Mutations in a minibinder against an esterase

The target is an esterase with this sequence: MKVVLLPGNGYHDDINKYYWFPYLIEKLTHLGLEVIAKNMPDWYLARRKYWEPFIIDTLKADKNSILVGHSSGAAATMRVLEKIKVFGAILVAGHYTDLGYREDKLSGYFDEPWKWSTIKKNTKWIAQFASKDDPFIPIEHSRFINNKLNTEYFEFENEQHFGYPNPKKEFPEIIELIKKKIKNNSSIFIFF

The starting minibinder has this sequence: MSRRERRRRERIVAGEIRERVESFEAVVRYIAAKEPFAGTPEDLAAYAEINLRWIRVALRVLE

A model of the two together, with the target as the first chain:
């Protein structure tokens, strides 16, 4: 079982400095999981033409993978799920339109309709973390995605963009969720 | 707002501005090294707009 960590655009080129990703790497590695956390191409704009093939062909996301996508990484996760099967997906501060932002208009993630039924079919489960006070992403986006995908949905009051503007270095809720999903999978039970 | 709370907020804002400067410096290094920054003028404008939006959000911490 692999866990693939997908950052948002524009923050940092070094994945080891990305908010709570170091925390996930440490905790998930101690659980015996393989964690894929690589510096992404085009980290500043996270454009689909670079990220989609990188996630599939270089990071080798597959049916034994959990994808964890933050912001633009959540959009990338959903586009990847239109093409391949995975074990699970976690969307953090996701959105389904470009929101009028120039970088999102250029990204390629919002240029065509979403294949919601295909996305839902290509993973065993989807969880979503969203915050009502996100300064970039209106809560209506996460609620709409939840309606389309029937996610395991976690809505917060005060988590902002999950690390901006107030830093977030830990995310225990993701660890507990992954532990639950792995425990419920009999094919993985033999390793605990 | 107390002096202690104002100083705390100022440290948060200073930290986020430093992150934006380091982010711009990383892009400058990619361009200088001729690394694959497939940047049109519109791509550079989009990147600048990301940083400006984030700076505006960080500055609201001082309000």
């Amino acid at each position: 079982m692999k866990v693939v960590l997908l950052p948002g655009n524009g923050y940092h080129d070094d994945i080891n400095k990305y908010y709570w990703f170091p925390y996930l790497i440490e905790k998930l590695t101690h659980l015996g999981l393989e964690v894929i956390a690589k510096n992404m191409p085009d980290w500043y704009l996270a454009r689909r033409k670079y990220w989609e093939p990188f996630i599939i062909d270089t990071l080798k996301a597959d049916k034994n993978s959990i994808l964890v996508g933050h912001s633009s990484g959540a959009a990338a996760t959903m586009r990847v799920l239109e093409k391949i099967k995975v074990f699970g997906a976690i969307l953090v501060a996701g959105h389904y339109t470009d929101l009028g932002y120039r970088e999102d208009k250029l990204s390629g993630y919002f240029d065509e309709p979403w294949k919601w039924s295909t996305i839902k079919k290509n993973t065993k489960w989807i969880a979503q973390f969203a915050s009502k006070d996100d300064p970039f992403i209106p809560i209506e986006h996460s609620r709409f995605i939840n309606n389309k995908l029937n996610t395991e949905y976690f809505e917060f009051e005060n988590e902002q963009h999950f690390g901006y503007p107030n830093p977030k270095k830990e995310f225990p809720e993701i660890i507990e969720l992954i532990k639950k999903k792995i425990k419920n999978n009999s094919s993985i039970f033999i390793f605990f | 707002m107390s002096r202690r709370e104002r100083r705390r907020r100022e440290r948060i804002v200073a930290g986020e501005i430093r992150e934006r400067v380091e982010s711009f410096e990383a892009v400058v290094r990619y361009i200088a090294a001729k690394e694959p920054f497939a940047g049109t003028p519109e791509d550079l404008a989009a990147y600048a707009e990301i940083n400006l939006r984030w700076i505006r959000v960080a500055l609201r911490v001082l309000e």

All structures and effects on binding described here are computed predictions, not measurements.

The first candidate has valine in place of Ala46, in the binder's second helix, and is predicted to be tolerated. Alanine rests against target Arg102 and Glu103, and the larger valine also reaches Leu45 and Leu106. Hydrogen bonds elsewhere are both gained and lost, and the added nonpolar contact brings no net benefit. The starting design remains the running best.

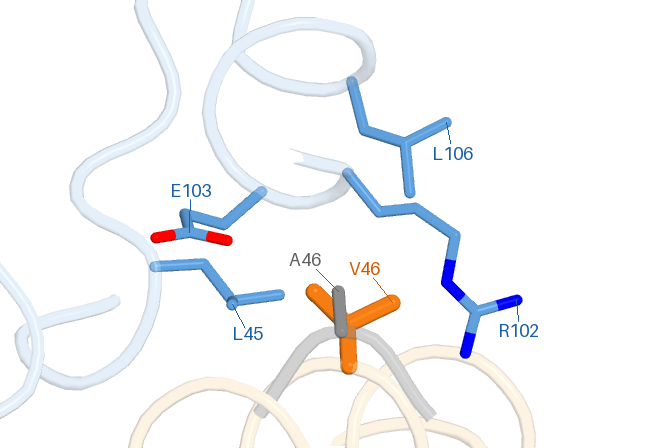
Valine in place of Ala46 beside target Leu45, Arg102, Glu103 and Leu106, with the old side chain gray, the new one orange and target residues blue. Each close-up shows one of several predicted models, with close polar atoms joined by dashes; the text goes by what most predictions agree on, which may be fewer bonds.

Tyrosine in place of Glu42, in the same helix, makes the design less likely to bind, by the model. Glutamate forms a salt bridge with target Arg102 and touches Leu106. The neutral ring meets both but cannot pair charges, and binder Arg20 also loses its hydrogen bonds to the target backbone. Either loss could contribute, and the mutation is dropped.

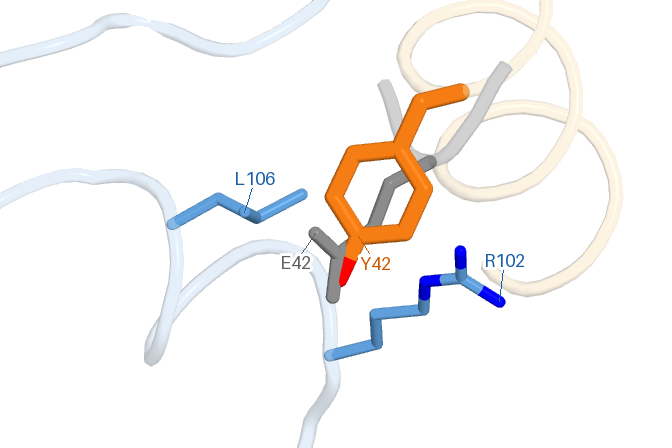
Tyrosine in place of Glu42, with target Arg102 and Leu106.

Lysine in place of Val57, late in the second helix, is predicted to be severely damaging. Valine nestles among target Pro135, Phe136, Tyr164 and Pro165. The model cannot place the lysine variant reliably, so its contacts are unknown, but a long, charged side chain probably suits this patch of rings poorly. Valine stays.

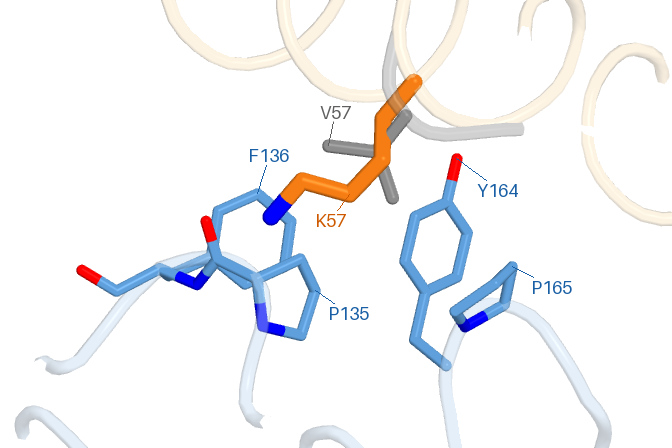
Lysine in place of Val57, laid onto the earlier design's pose, with target Pro135, Phe136, Tyr164 and Pro165.

With methionine in place of Arg20, in the first helix, the design is about as likely to bind, by the model. Arginine donates hydrogen bonds to the backbone of target Gly10 and Tyr11, whereas methionine finds no lasting partner. Those bonds may be dispensable, or offset by new contacts such as that of binder Trp54 with target His161. The running best is unchanged.

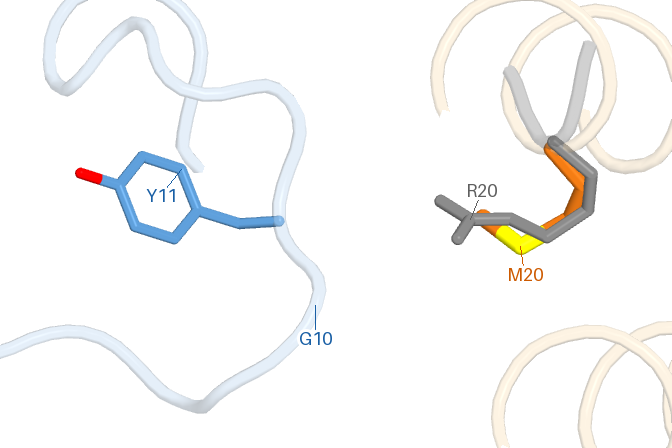
Methionine in place of Arg20, with target Gly10 and Tyr11.

Aspartate in place of neighboring Glu19 is predicted to be tolerated. Glutamate only grazes target Tyr11 and His12, and the shorter acid makes no consistent contact, so there seems to be little to lose. The mutation is not carried forward.

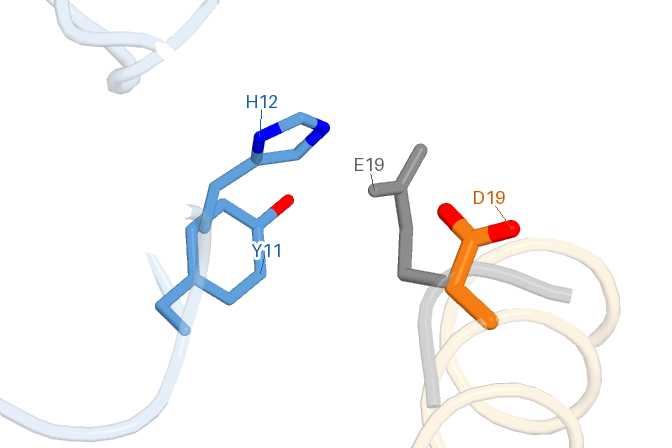
Aspartate in place of Glu19, with target Tyr11 and His12.

Glycine in place of Ala38, in the loop between the helices, leaves the design neither more nor less likely to bind, by the model. Alanine's backbone hydrogen bond to target Arg47 disappears, and the more flexible glycine holds no steady contact. Binder Phe37 gains a backbone hydrogen bond to target Tyr44, which may compensate. Alanine is retained.

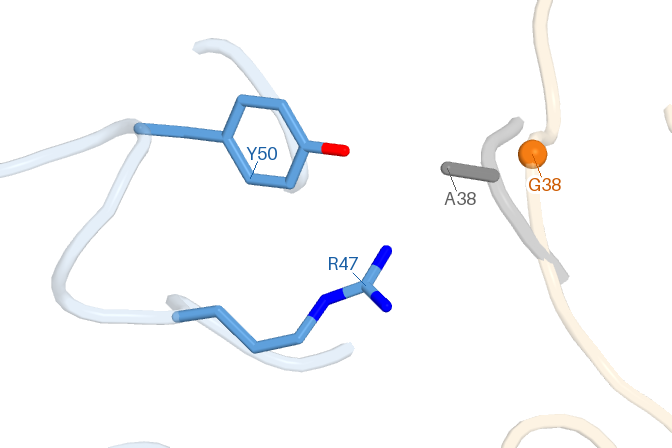
Glycine in place of Ala38, with target Arg47 and Tyr50.

Phenylalanine in place of Ile50, midway along the second helix, is predicted to be advantageous. Isoleucine touches only target Glu103, while the ring also extends to Asn9 and Gly10. Nearby, binder Tyr47 trades target Trp43 for Gly10 and Leu45, and binder Trp54 reaches target His161. The larger side chain plausibly fills space that isoleucine leaves open, outweighing losses that include the salt bridge from binder Glu42 to target Arg102. This candidate becomes the running best.

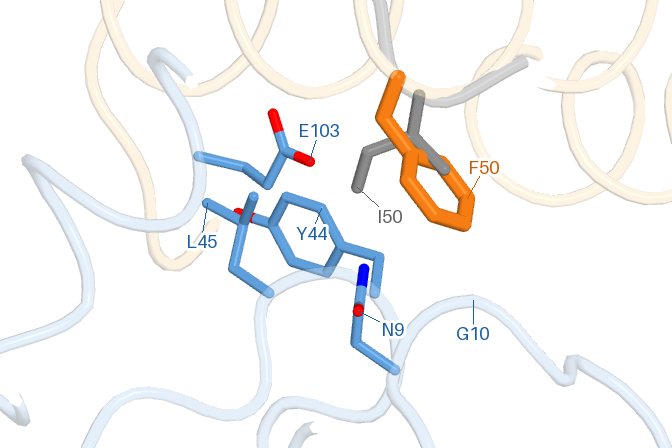
Phenylalanine in place of Ile50, with target Asn9, Gly10, Tyr44, Leu45 and Glu103.

On this new background, aspartate in place of adjacent Glu49 is predicted to be tolerated. Both acids lie against target Arg102 and form a salt bridge with it, suggesting that the flexible arginine accommodates either length. The running best keeps glutamate.

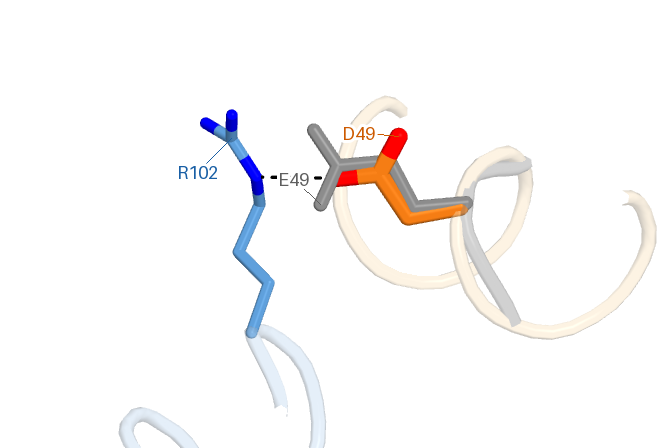
Aspartate in place of Glu49, with target Arg102.

A candidate with alanine in place of Glu22, in the first helix, is about as likely to bind as the running best, by the model. Either residue merely brushes target His12, so the acid probably adds little to the interface. The mutation is set aside.

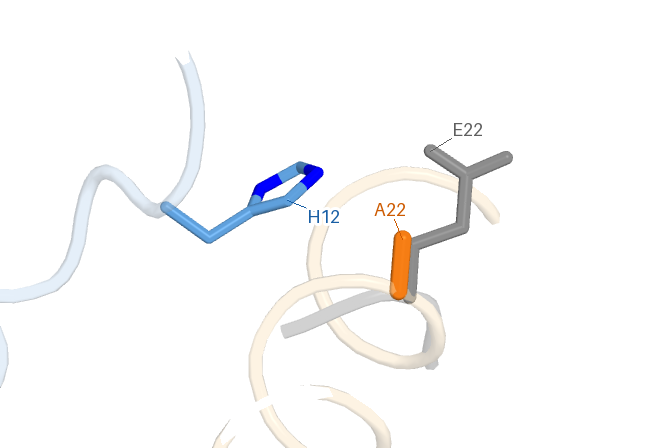
Alanine in place of Glu22, with target His12.

Isoleucine in place of Arg53, in the second helix, is predicted to be damaging. Arginine lies against target Tyr101 and pairs its charge with Glu103. Isoleucine touches target Tyr101 and Phe136 but forfeits the salt bridge, while binder Ala26 and Val27 lose contact with target Trp43. Nonpolar contact appears to be a poor substitute for the charge pair, and arginine stays.

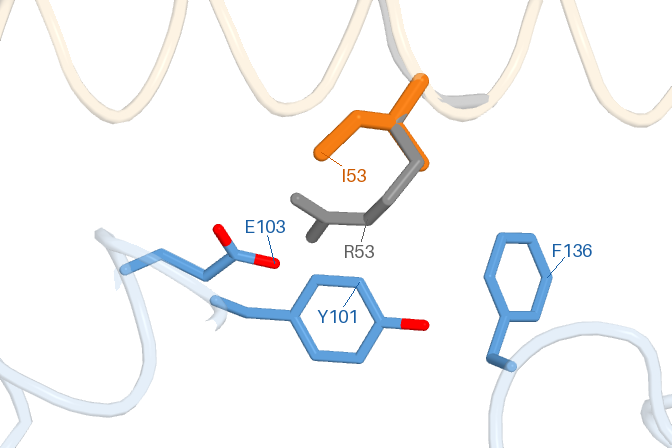
Isoleucine in place of Arg53, with target Tyr101, Glu103 and Phe136.

Valine in place of Ala46 returns, now alongside binder Phe50, and the design is far less likely to bind, by the model. Valine keeps alanine's contacts with target Arg102 and Glu103 and adds Leu106, while binder Tyr47 loses target Leu45. These contacts do not explain so large a drop. Since valine is tolerated with Ile50, one possibility is that the bulkier Phe50, a helical turn away, leaves less room to adjust. Alanine is kept.

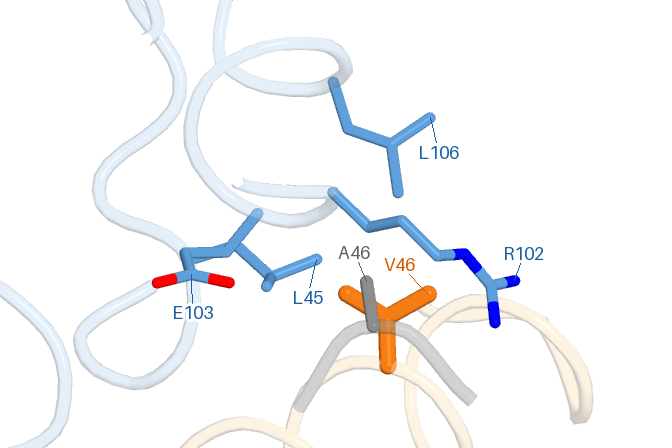
Valine in place of Ala46, with target Leu45, Arg102, Glu103 and Leu106.

Threonine in place of Phe50 is predicted to be damaging. The small polar side chain touches target Glu103 and hydrogen-bonds to it, but gives up the ring's reach to Asn9 and Gly10. Isoleucine lacks that reach too, which supports the idea that filling this space matters. Phenylalanine remains.

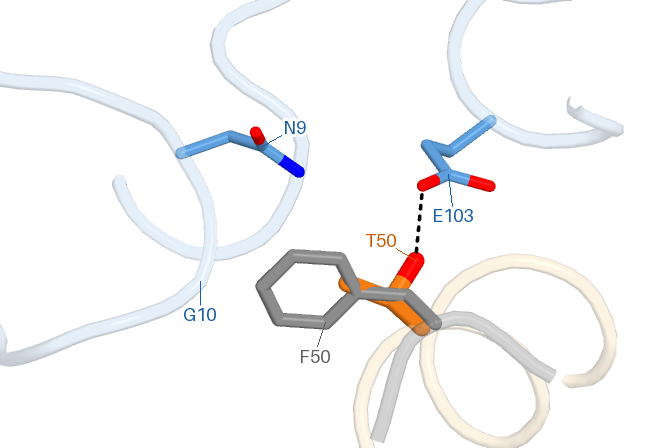
Threonine in place of Phe50, with target Asn9, Gly10 and Glu103.

With isoleucine in place of Tyr47, in the second helix, the design is less likely to bind, by the model. Tyrosine spans target Gly10, Tyr44 and Leu45, whereas isoleucine falls short of Gly10. Binder Ala26 and Val27 also part from target Trp43, so the longer aromatic side chain may help seat both helices. The running best keeps tyrosine.

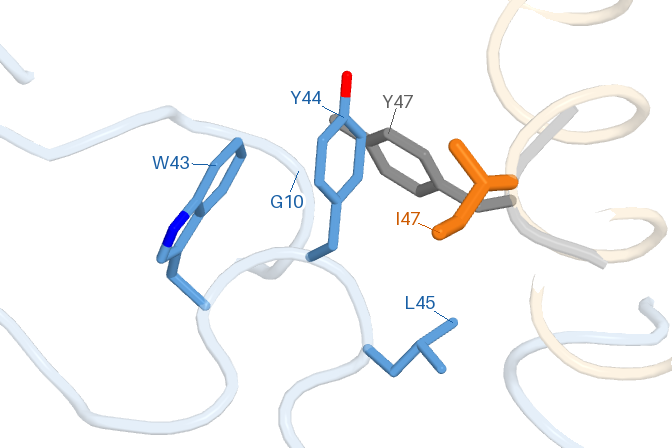
Isoleucine in place of Tyr47, with target Gly10, Trp43, Tyr44 and Leu45.

Asparagine in place of Glu16, in the first helix, makes the design more likely to bind, by the model. Both residues lean on target Tyr164, but asparagine adds a hydrogen bond to the backbone of Pro165. Its amide can donate to a backbone carbonyl, as a charged glutamate cannot, which may explain the gain. Binder Ser23 also meets target Trp43, and binder Arg53 meets target Phe136. This candidate becomes the running best.

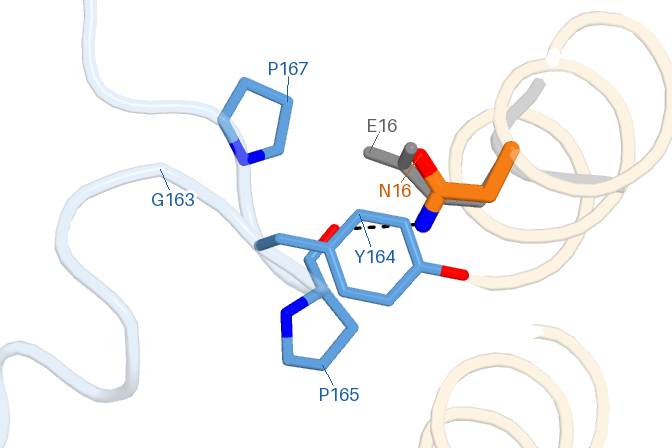
Asparagine in place of Glu16, with target Gly163, Tyr164, Pro165 and Pro167.

Alanine in place of Val27, further along the first helix, is predicted to be tolerated. The smaller residue still touches target Trp43 and Tyr44, as valine does. Its neighbors seem to absorb the change, with binder Tyr30 shifting from target Trp43 to Tyr44 and binder Ser23 hydrogen-bonding to the backbone of target Gly10. The mutation is not adopted.

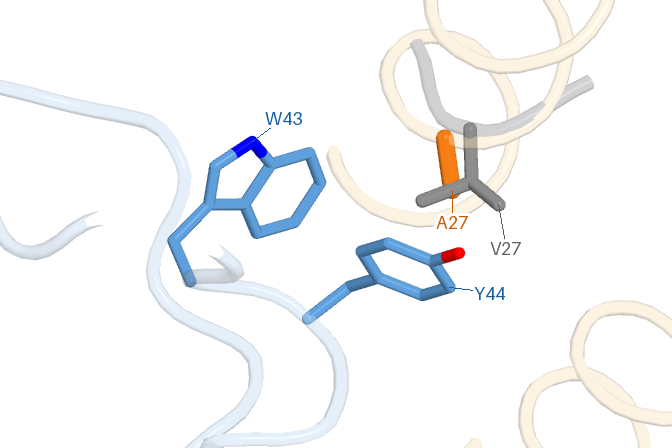
Alanine in place of Val27, with target Trp43 and Tyr44.

The best design overall carries phenylalanine in place of Ile50 and asparagine in place of Glu16. By the model, it is far more likely to bind than the starting design, and its interface is predicted with confidence. Its sequence is: MSRRERRRRERIVAGNIRERVESFEAVVRYIAAKEPFAGTPEDLAAYAEFNLRWIRVALRVLE

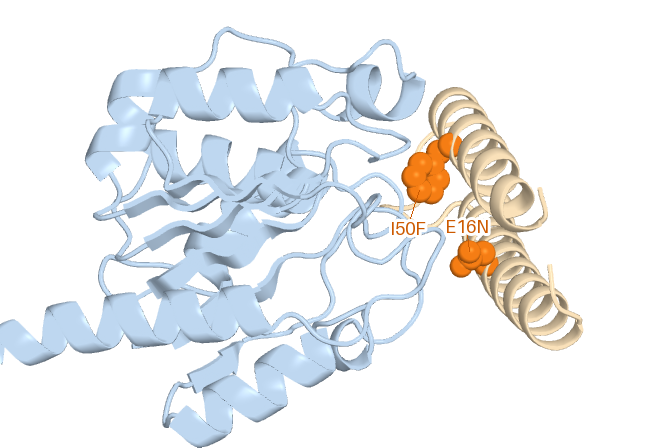
The whole final complex, with the target pale blue, the binder pale orange and the side chains that differ from the start as orange spheres.

Against this esterase, the predictions favor a binder whose second helix carries much of the interface. They prefer aromatic side chains at binder positions 47 and 50, long enough to reach the target loop around Gly10, and arginine at 53 to pair with target Glu103. Binder Val57 supplies a compact nonpolar group for the target's patch of prolines and aromatic rings. Binder Trp54 lies against part of that patch and binder Asp43 pairs with target Arg47, though no candidate tests either. On the first helix, the predictions favor asparagine at 16, a hydrogen-bond donor facing the backbone of target Pro165.

Binder positions 19, 20, 22, 27 and 38 each accept the one substitution tried, and either acid serves at 49. The predictions disfavor lysine at 57, tyrosine at 42, isoleucine at 53, and smaller, nonaromatic residues at 47 or 50. With phenylalanine at 50, they strongly favor keeping the small alanine at 46 over valine.